# Designing a minibinder against a copper-transporting ATPase

A histidine lies between two cysteines, near the start of a helix, in our target: a copper-transporting ATPase from Actinomycetes, or possibly just one domain of it. Against this surface we have a helical minibinder of 93 residues. All structures and outcomes here are computed, so experiments could tell a different story.

Target sequence: MSIETYTVTGMTCDHCSSSVSAEVRAVAGVTAVDVDLATGTVTVTSDQPVSTDKIREAVEETGYTLAS

Starting binder: SEEELVREIERLLSRLIEMLEALGHPRVDEAAGEWREMLREGRYEELAKSALKLLVEIYMAGEVSEEDFSDIFDLIQPAVKKVMRLKRMRRNN

Folding the sequences together gives this model.
Amino acid sequence: MSIETYTVTGMTCDHCSSSVSAEVRAVAGVTAVDVDLATGTVTVTSDQPVSTDKIREAVEETGYTLAS
Amino acid sequence: SEEELVREIERLLSRLIEMLEALGHPRVDEAAGEWREMLREGRYEELAKSALKLLVEIYMAGEVSEEDFSDIFDLIQPAVKKVMRLKRMRRNN
Repeated sequence: MSIETYTVTGMTCDHCSSSVSAEVRAVAGVTAVDVDLATGTVTVTSDQPVSTDKIREAVEETGYTLAS
Repeated sequence: SEEELVREIERLLSRLIEMLEALGHPRVDEAAGEWREMLREGRYEELAKSALKLLVEIYMAGEVSEEDFSDIFDLIQPAVKKVMRLKRMRRNN
């Protein structure tokens, strides 16, 4: 089990966080996603480590950007 | 095909600009010309992100109804997906 936290810029509304959560949840191996709008953080729980590139791609499908 | 994907992207982004303009919001009216320039130049990702950012900003300011926000947001999401698919397609070629 792996838990990683990412920062997503520009995600300020519930519709936005729902879109990000759904796309990230669909990534293979992801078992849970938690979004904190106040800090713009996305916490990803997975069976095995998932590459940051895969998470970035999922976030970008929603129009937001994973902070470097 | 890449050509068909580009045509679909341009259709969606053109419709997006029209829907945003229908709001009658001064910030949208100021941005629309630049968005159309981006569309002509094939700068689809930049257009989509700019439009999304502005839509969310005016929604959070209470300047767009929930219904109008939802209708436009529902168009933006598939448009962004297609733009990102095009970007991946071009990266792989």

That histidine is the target's His15, flanked by Cys13 and Cys16. The site continues along the helix to Ser19 and Glu23, and takes in a second stretch, where helical Glu60, Glu61 and Thr62 lead into a loop at Gly63 and Tyr64. The binder meets it with helices 3 and 4.

A script chooses the replacements, all of them in the binder. Each mutant is built from, and compared with, the best design so far, which we call the parent.

## 1. F73Y and M84L

Would F73Y with M84L be expected to mature affinity?

Result: No, predicted affinity erodes sharply.

In the parent, Phe73 rests against the target's His15 and Ser19, and Met84 lies on its Glu60 and Glu61. The mutant has no reliable pose. Tyrosine's added hydroxyl may be hard to accommodate, or leucine may lack methionine's reach, but the pair cannot tell us which.

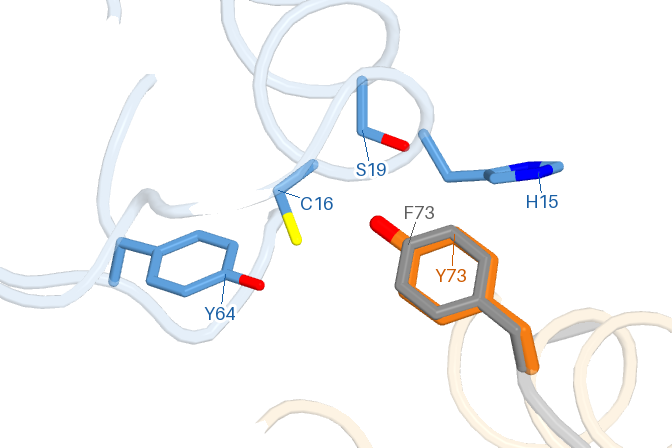
F73Y laid onto the parent's pose near His15, Cys16, Ser19 and Tyr64, with the old side chain gray, the new one orange and the target's residues blue. The close-ups each come from a single predicted structure, whose polar contacts are dashed; a bond that most other predictions lack is treated as absent in the text.

## 2. L52D

Is predicted binding increased, decreased or unchanged by L52D?

Result: Greatly decreased.

Leu52, on helix 3, covers the target's Gly63 and Tyr64. With aspartate there, the complex cannot be placed with confidence. A short, charged side chain probably gives up that packing and pays to shed its water as well.

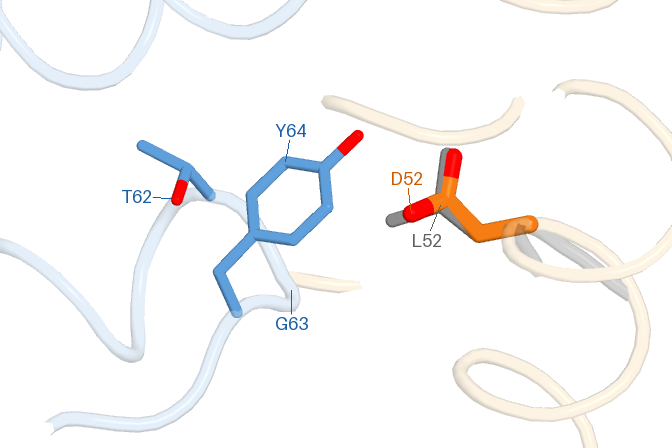
L52D superposed on the parent's pose, beside the target's Thr62, Gly63 and Tyr64.

## 3. F73L

What is the expected binding outcome of F73L relative to the parent?

Result: Likely much impaired.

This time Phe73 changes alone, and no trustworthy pose emerges. Leucine is still hydrophobic, but it is smaller and has no flat face. That suggests the ring's size and shape matter against the target's His15 and Ser19.

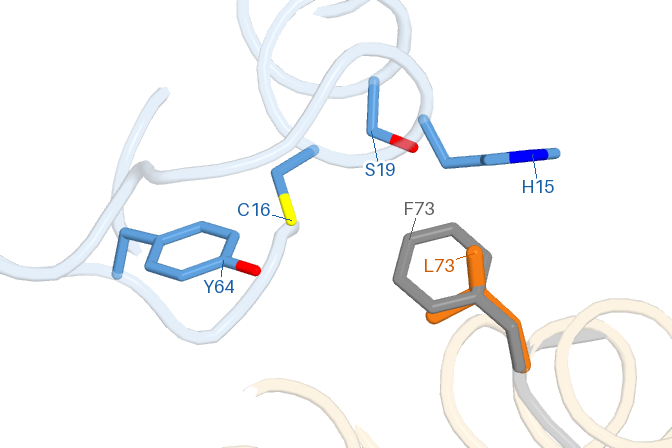
F73L laid onto the parent's pose, with the target's His15, Cys16, Ser19 and Tyr64.

## 4. L52N and Y59Q

Following L52N and Y59Q, how does the mutant compare with the parent?

Result: It is predicted to bind far worse.

Two packing residues on helix 3 become amides: Leu52, over the target's Gly63 and Tyr64, and Tyr59, against its His15. The docking becomes uncertain. Asparagine may be too short to make useful contacts, and glutamine offers His15 no ring, so either could be responsible.

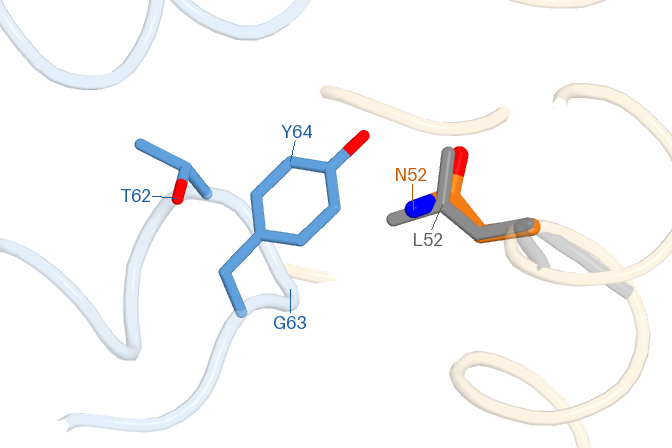
L52N overlaid on the parent's pose near the target's Thr62, Gly63 and Tyr64.

## 5. L52I

Does L52I tend to improve or spoil predicted binding?

Result: It tends to spoil it.

The drop is smaller than with aspartate, though the pose is again unreliable. Isoleucine has the same atoms as leucine but branches closer to the backbone. Shape and reach toward the target's Gly63 and Tyr64 therefore seem to count for more than greasiness alone.

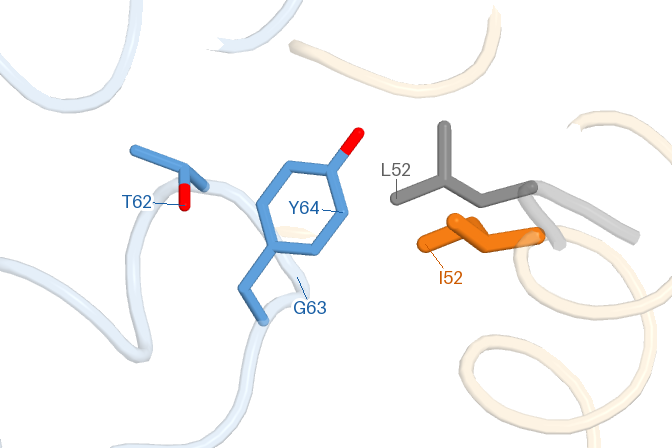
L52I beside the target's Thr62, Gly63 and Tyr64.

## 6. F69L

Would F69L count as an affinity-maturing change in the model?

Result: No, modelled affinity falls.

Phe69, on helix 4, joins Tyr59 and Phe73 around the target's His15. The leucine mutant finds no convincing arrangement on the target, perhaps because its shorter side chain cannot reach the histidine as well.

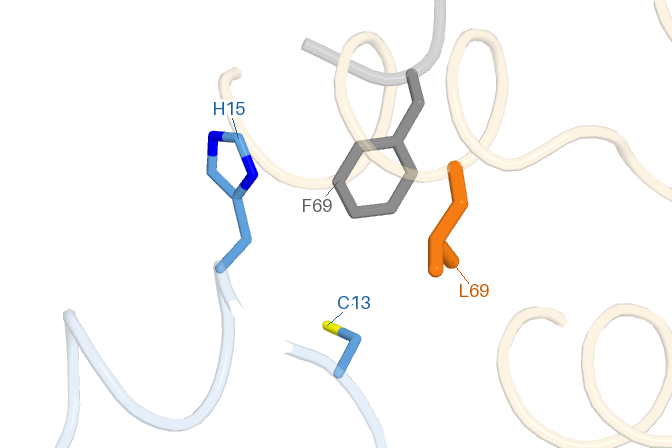
F69L near the target's Cys13 and His15.

## 7. F69M and V80M

Do F69M and V80M leave predicted binding increased, decreased or unchanged?

Result: Increased, and this mutant becomes the parent.

Met69 keeps the contact with the target's His15, so a ring is not essential at this position. Val80 touches only the target's Gly63, whereas the longer Met80 covers Thr62 too. Elsewhere, the binder's Lys49 meets Gly63 as Leu52 leaves it, Tyr59 reaches Cys13, and Gln77 packs against Ser19. Flexible methionines may let the surfaces settle together, though neither replacement can take sole credit.

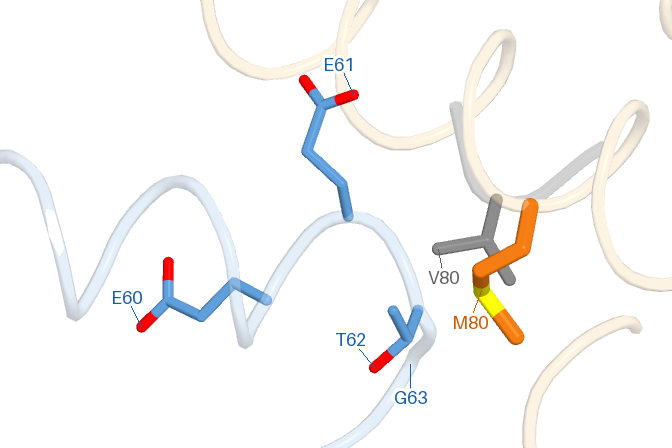
V80M with the target's Glu60, Glu61, Thr62 and Gly63.

## 8. E66T and K81R

What should we expect from E66T with K81R, relative to the new parent?

Result: Binding is likely to be severely impaired.

The parent's Glu66 hydrogen-bonds to the target's His15. Its Lys81 forms a salt bridge with the target's Glu23 and lies against both Glu23 and Glu61. The mutant lacks a dependable pose. Threonine may fall short of the histidine, while arginine keeps the charge but brings a bulkier tip that may not fit.

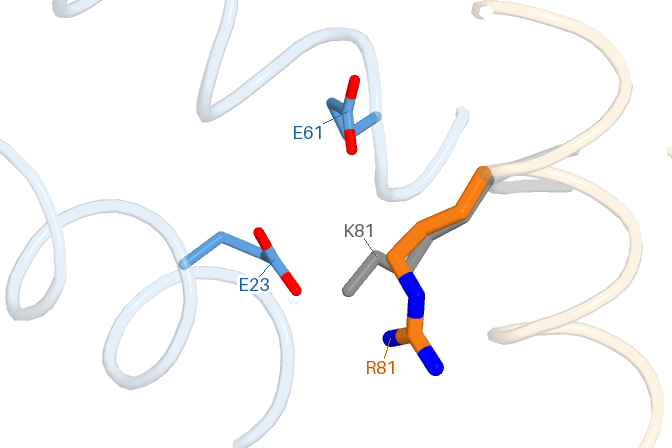
K81R laid onto the parent's pose, with the target's Glu23 and Glu61.

## 9. E34R and M38L

How does the binder compare with the parent after E34R and M38L?

Result: It is predicted to bind comparably, and the parent stays.

Both positions are on helix 2, and neither has a lasting contact with the target before or after. That probably explains why even a charge reversal makes so little difference.

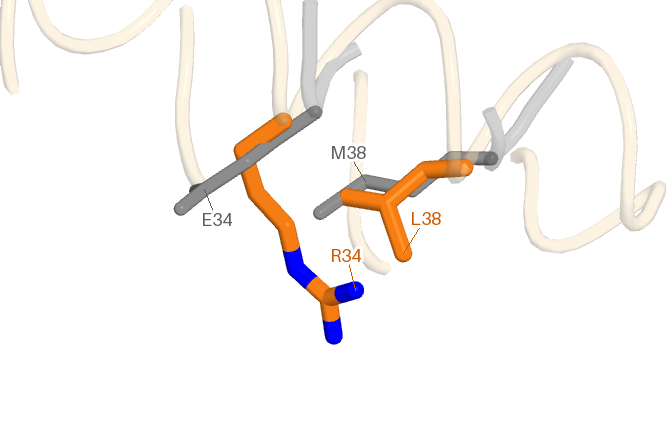
E34R and M38L, with no target residue near enough to draw.

## 10. K81I

Is K81I predicted to improve binding or spoil it?

Result: To spoil it badly.

Here Lys81 changes alone, and no clear pose survives. Isoleucine cannot form the salt bridge to the target's Glu23, and it would put a short hydrophobic group beside Glu23 and Glu61. This acidic patch appears to favor lysine's long, positively charged side chain.

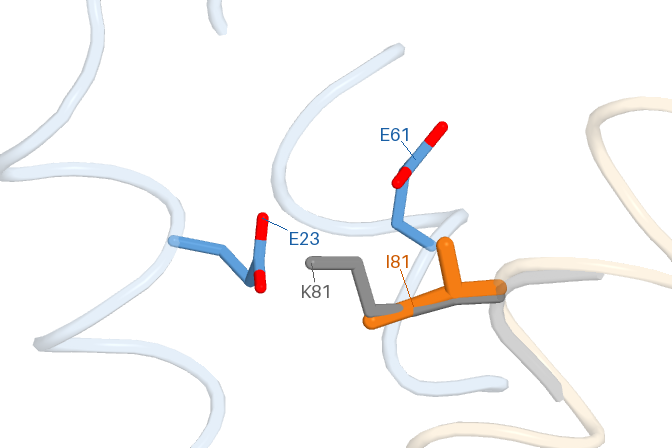
K81I superposed on the parent's pose near the target's Glu23 and Glu61.

## 11. M60L and F73L

Would M60L with F73L be expected to mature affinity?

Result: No, computed affinity drops steeply.

The binder's Met60 sits against the target's Cys13, and in this parent Phe73 spans His15, Cys16 and Ser19. The mutant's placement is uncertain. F73L alone was very costly in the starting design and could account for this loss, so we learn little about M60L.

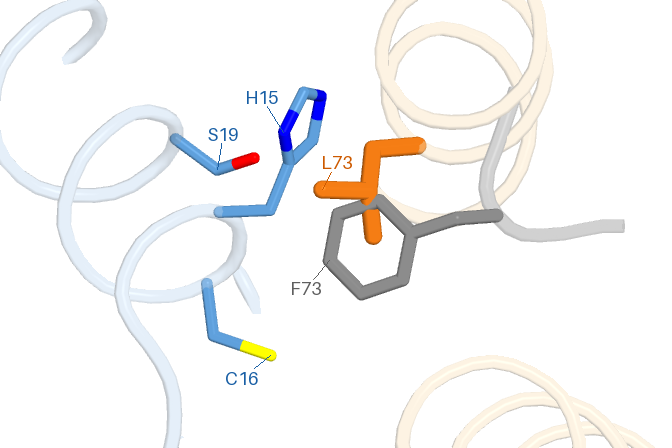
F73L beside the target's His15, Cys16 and Ser19.

## 12. M69F and M80F

With M69F and M80F, is modelled binding increased, decreased or unchanged?

Result: Decreased.

Phe69 still touches the target's His15, and Phe80 still covers Thr62 and Gly63. The differences lie elsewhere. The binder's Leu52 returns to Gly63, while Lys49 loses Gly63, Tyr59 loses Cys13 and Gln77 loses Ser19. This reverses the surrounding shifts of mutant 7, suggesting that one or both rigid rings prevent the fit that the methionines allow.

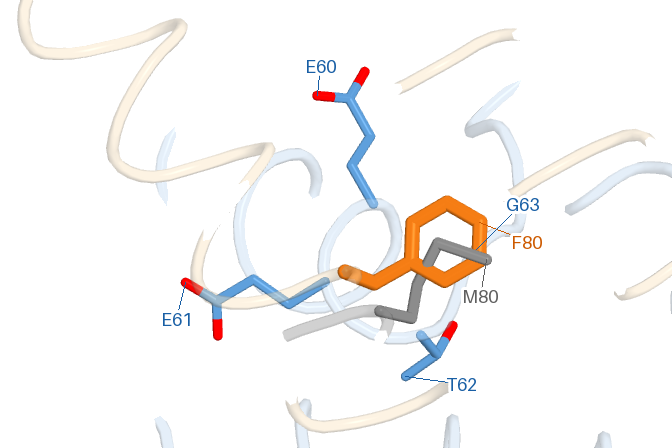
M80F with the target's Glu60, Glu61, Thr62 and Gly63.

## 13. L52Q

What is the expected binding outcome of L52Q relative to the parent?

Result: Likely improved, so Gln52 is carried forward.

By now Leu52 touches only the target's Tyr64. Glutamine keeps that packing and adds hydrogen bonds to Tyr64 and to the backbone of Thr62, although the binder's Phe73 loses touch with Ser19. Glutamine is one carbon longer than aspartate or asparagine, which may let it reach those partners, and isoleucine has no polar tip to offer them. Those three were tried in the starting design, however, so the comparison is imperfect.

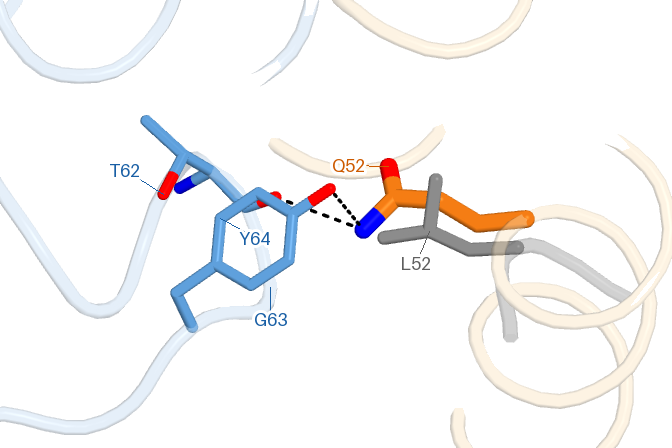
L52Q next to the target's Thr62, Gly63 and Tyr64.

## 14. L75F

Following L75F, how does the mutant compare with the parent?

Result: It is predicted to bind better, and becomes the parent.

Position 75 is on helix 4, but neither leucine nor phenylalanine keeps steady contact with the target. The contacts do not explain the gain. The larger ring might help hold the binder's own helices in place.

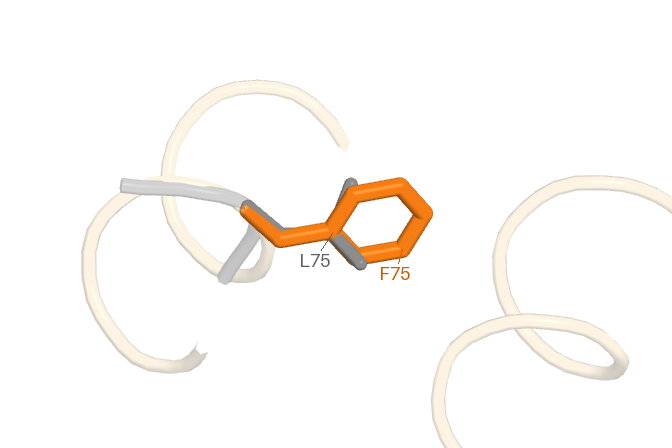
L75F, with no target residue close enough to show.

## 15. R15E

Does R15E tend to improve or spoil computed binding?

Result: It seems to do neither, and is not kept.

The binder's Arg15 is on helix 1 and has no persistent target contact, nor does the glutamate that replaces it. As on helix 2, a charge reversal away from the interface appears to be tolerated.

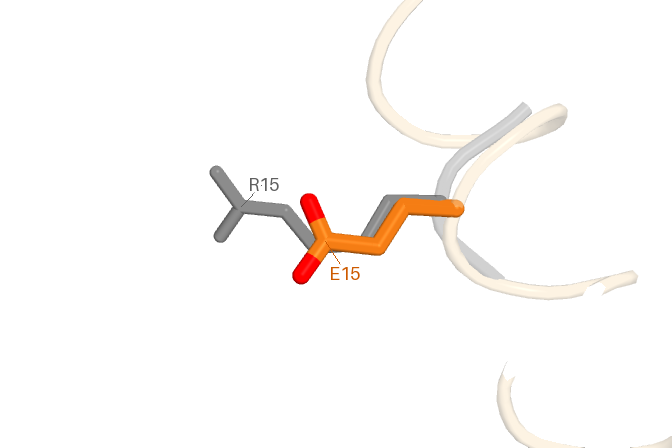
R15E, too far from the target for any of its residues to be drawn.

## 16. M69S and M84R

Would M69S with M84R be predicted to mature affinity?

Result: No, predicted affinity is heavily eroded.

In the parent, Met69 leans on the target's His15, and Met84 on its Glu60 and Glu61. The mutant does not settle into a credible pose. Serine is probably too small to cover the histidine. Arginine looks like a match for the glutamates, but any benefit fails to rescue the pair, and it may itself disturb the packing.

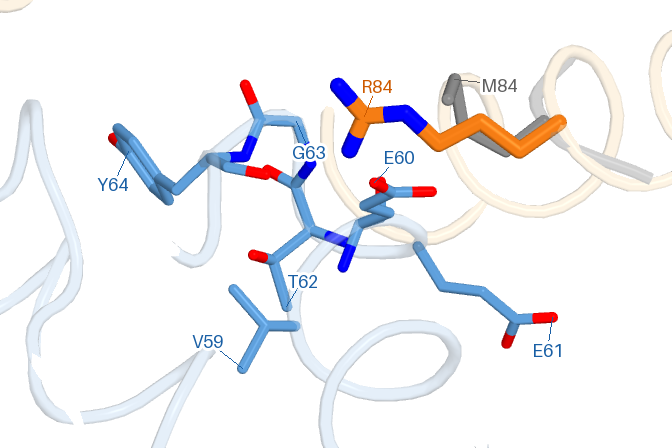
M84R laid onto the parent's pose, alongside the target's stretch from Val59 to Tyr64.

## 17. I9V

Is predicted binding increased, decreased or unchanged by I9V?

Result: Decreased.

Neither Ile9 nor Val9, on helix 1, makes a steady contact with the target, so the interface offers no explanation. Removing a methyl group could loosen the binder's internal packing.

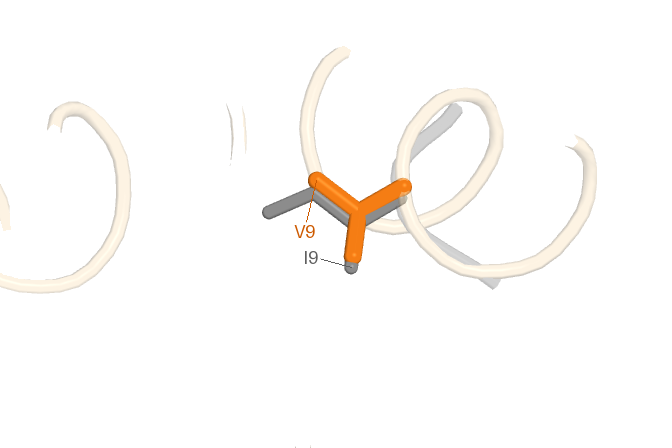
I9V, with no target residue within drawing range.

## 18. D29E and P78K

What binding outcome is expected from D29E with P78K?

Result: Likely improved, and both replacements are kept.

Neither position 29, on helix 2, nor position 78, on helix 4, holds a contact with the target before or after. But the neighboring Gln77 now packs against the target's Thr62 and regains the hydrogen bond to its backbone seen in the starting design. Proline disrupts helices, so removing it may position Gln77 better. Glutamate also suits a helix better than aspartate does, and the two effects cannot be separated.

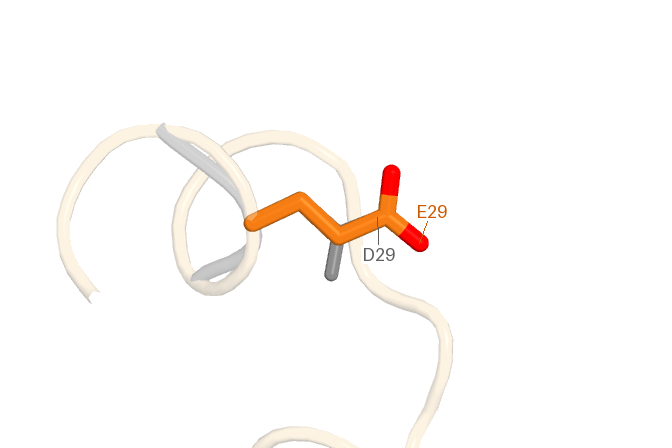
D29E, with no target residue nearby to draw.

## 19. E66R and M80Q

After E66R and M80Q, how does the binder compare with the parent?

Result: It is predicted to bind much worse, and the parent stands.

Glu66 now only grazes the target's His15, and Arg66 forms a new salt bridge with its Asp14. The binder's Gln77 also gains a hydrogen bond to Ser19. However, Gln80 touches only Gly63, losing Met80's contact with Thr62, and Tyr59 comes away from Cys13. The new polar bonds apparently do not repay the lost packing, though either replacement could be at fault.

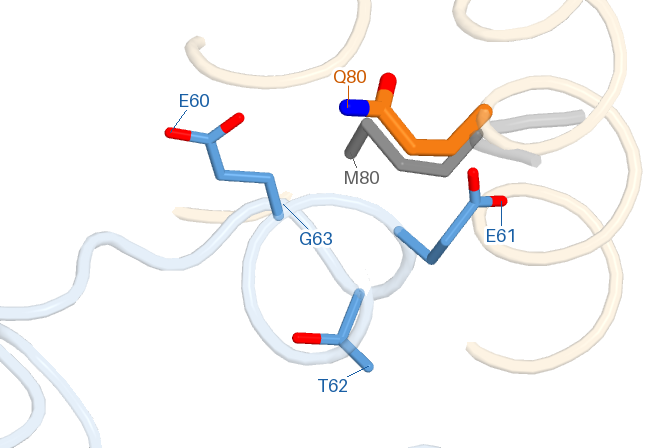
M80Q near the target's Glu60, Glu61, Thr62 and Gly63.

## What this target wants

The best design is mutant 18, which carries D29E, L52Q, F69M, L75F, P78K and V80M. Its interface is modelled with confidence, and it is predicted to bind far better than the starting design.

Final binder: SEEELVREIERLLSRLIEMLEALGHPRVEEAAGEWREMLREGRYEELAKSAQKLLVEIYMAGEVSEEDMSDIFDFIQKAMKKVMRLKRMRRNN

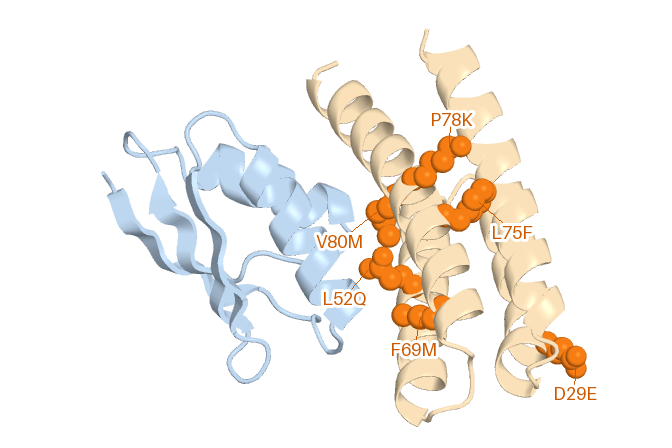
The final complex, with the target pale blue, the binder pale orange and the side chains that differ from the start as orange spheres.

Around the target's His15, the predictions favor large side chains that pack: Tyr59, Met69 and Phe73. Phenylalanine is the preferred choice among those tried at 73, and leucine is worth avoiding at both 69 and 73. The binder's Val56 and Met60 cover the nearby cysteines, though neither was tested alone.

At the target's Thr62, Gly63 and Tyr64, the predictions favor reach and flexibility. Gln52 combines packing with hydrogen bonds, where shorter or branched replacements fare poorly. Met80 spans Thr62 and Gly63, Gln77 bonds to the Thr62 backbone, and Lys49 rests on Gly63. Mutants with phenylalanine or glutamine at 80 lose ground, although each carries a second replacement.

For the acidic patch, the favored design keeps Lys81 paired with the target's Glu23 and Arg88 with its Glu61, while Met84 lies across Glu60 and Glu61. Avoid isoleucine at 81, and do not assume that arginine will serve there or that an extra salt bridge elsewhere makes up for lost packing.

Away from the interface, the predictions favor Ile9, Phe75 and the combination of Glu29 with Lys78, probably because they support the helices that present these contacts.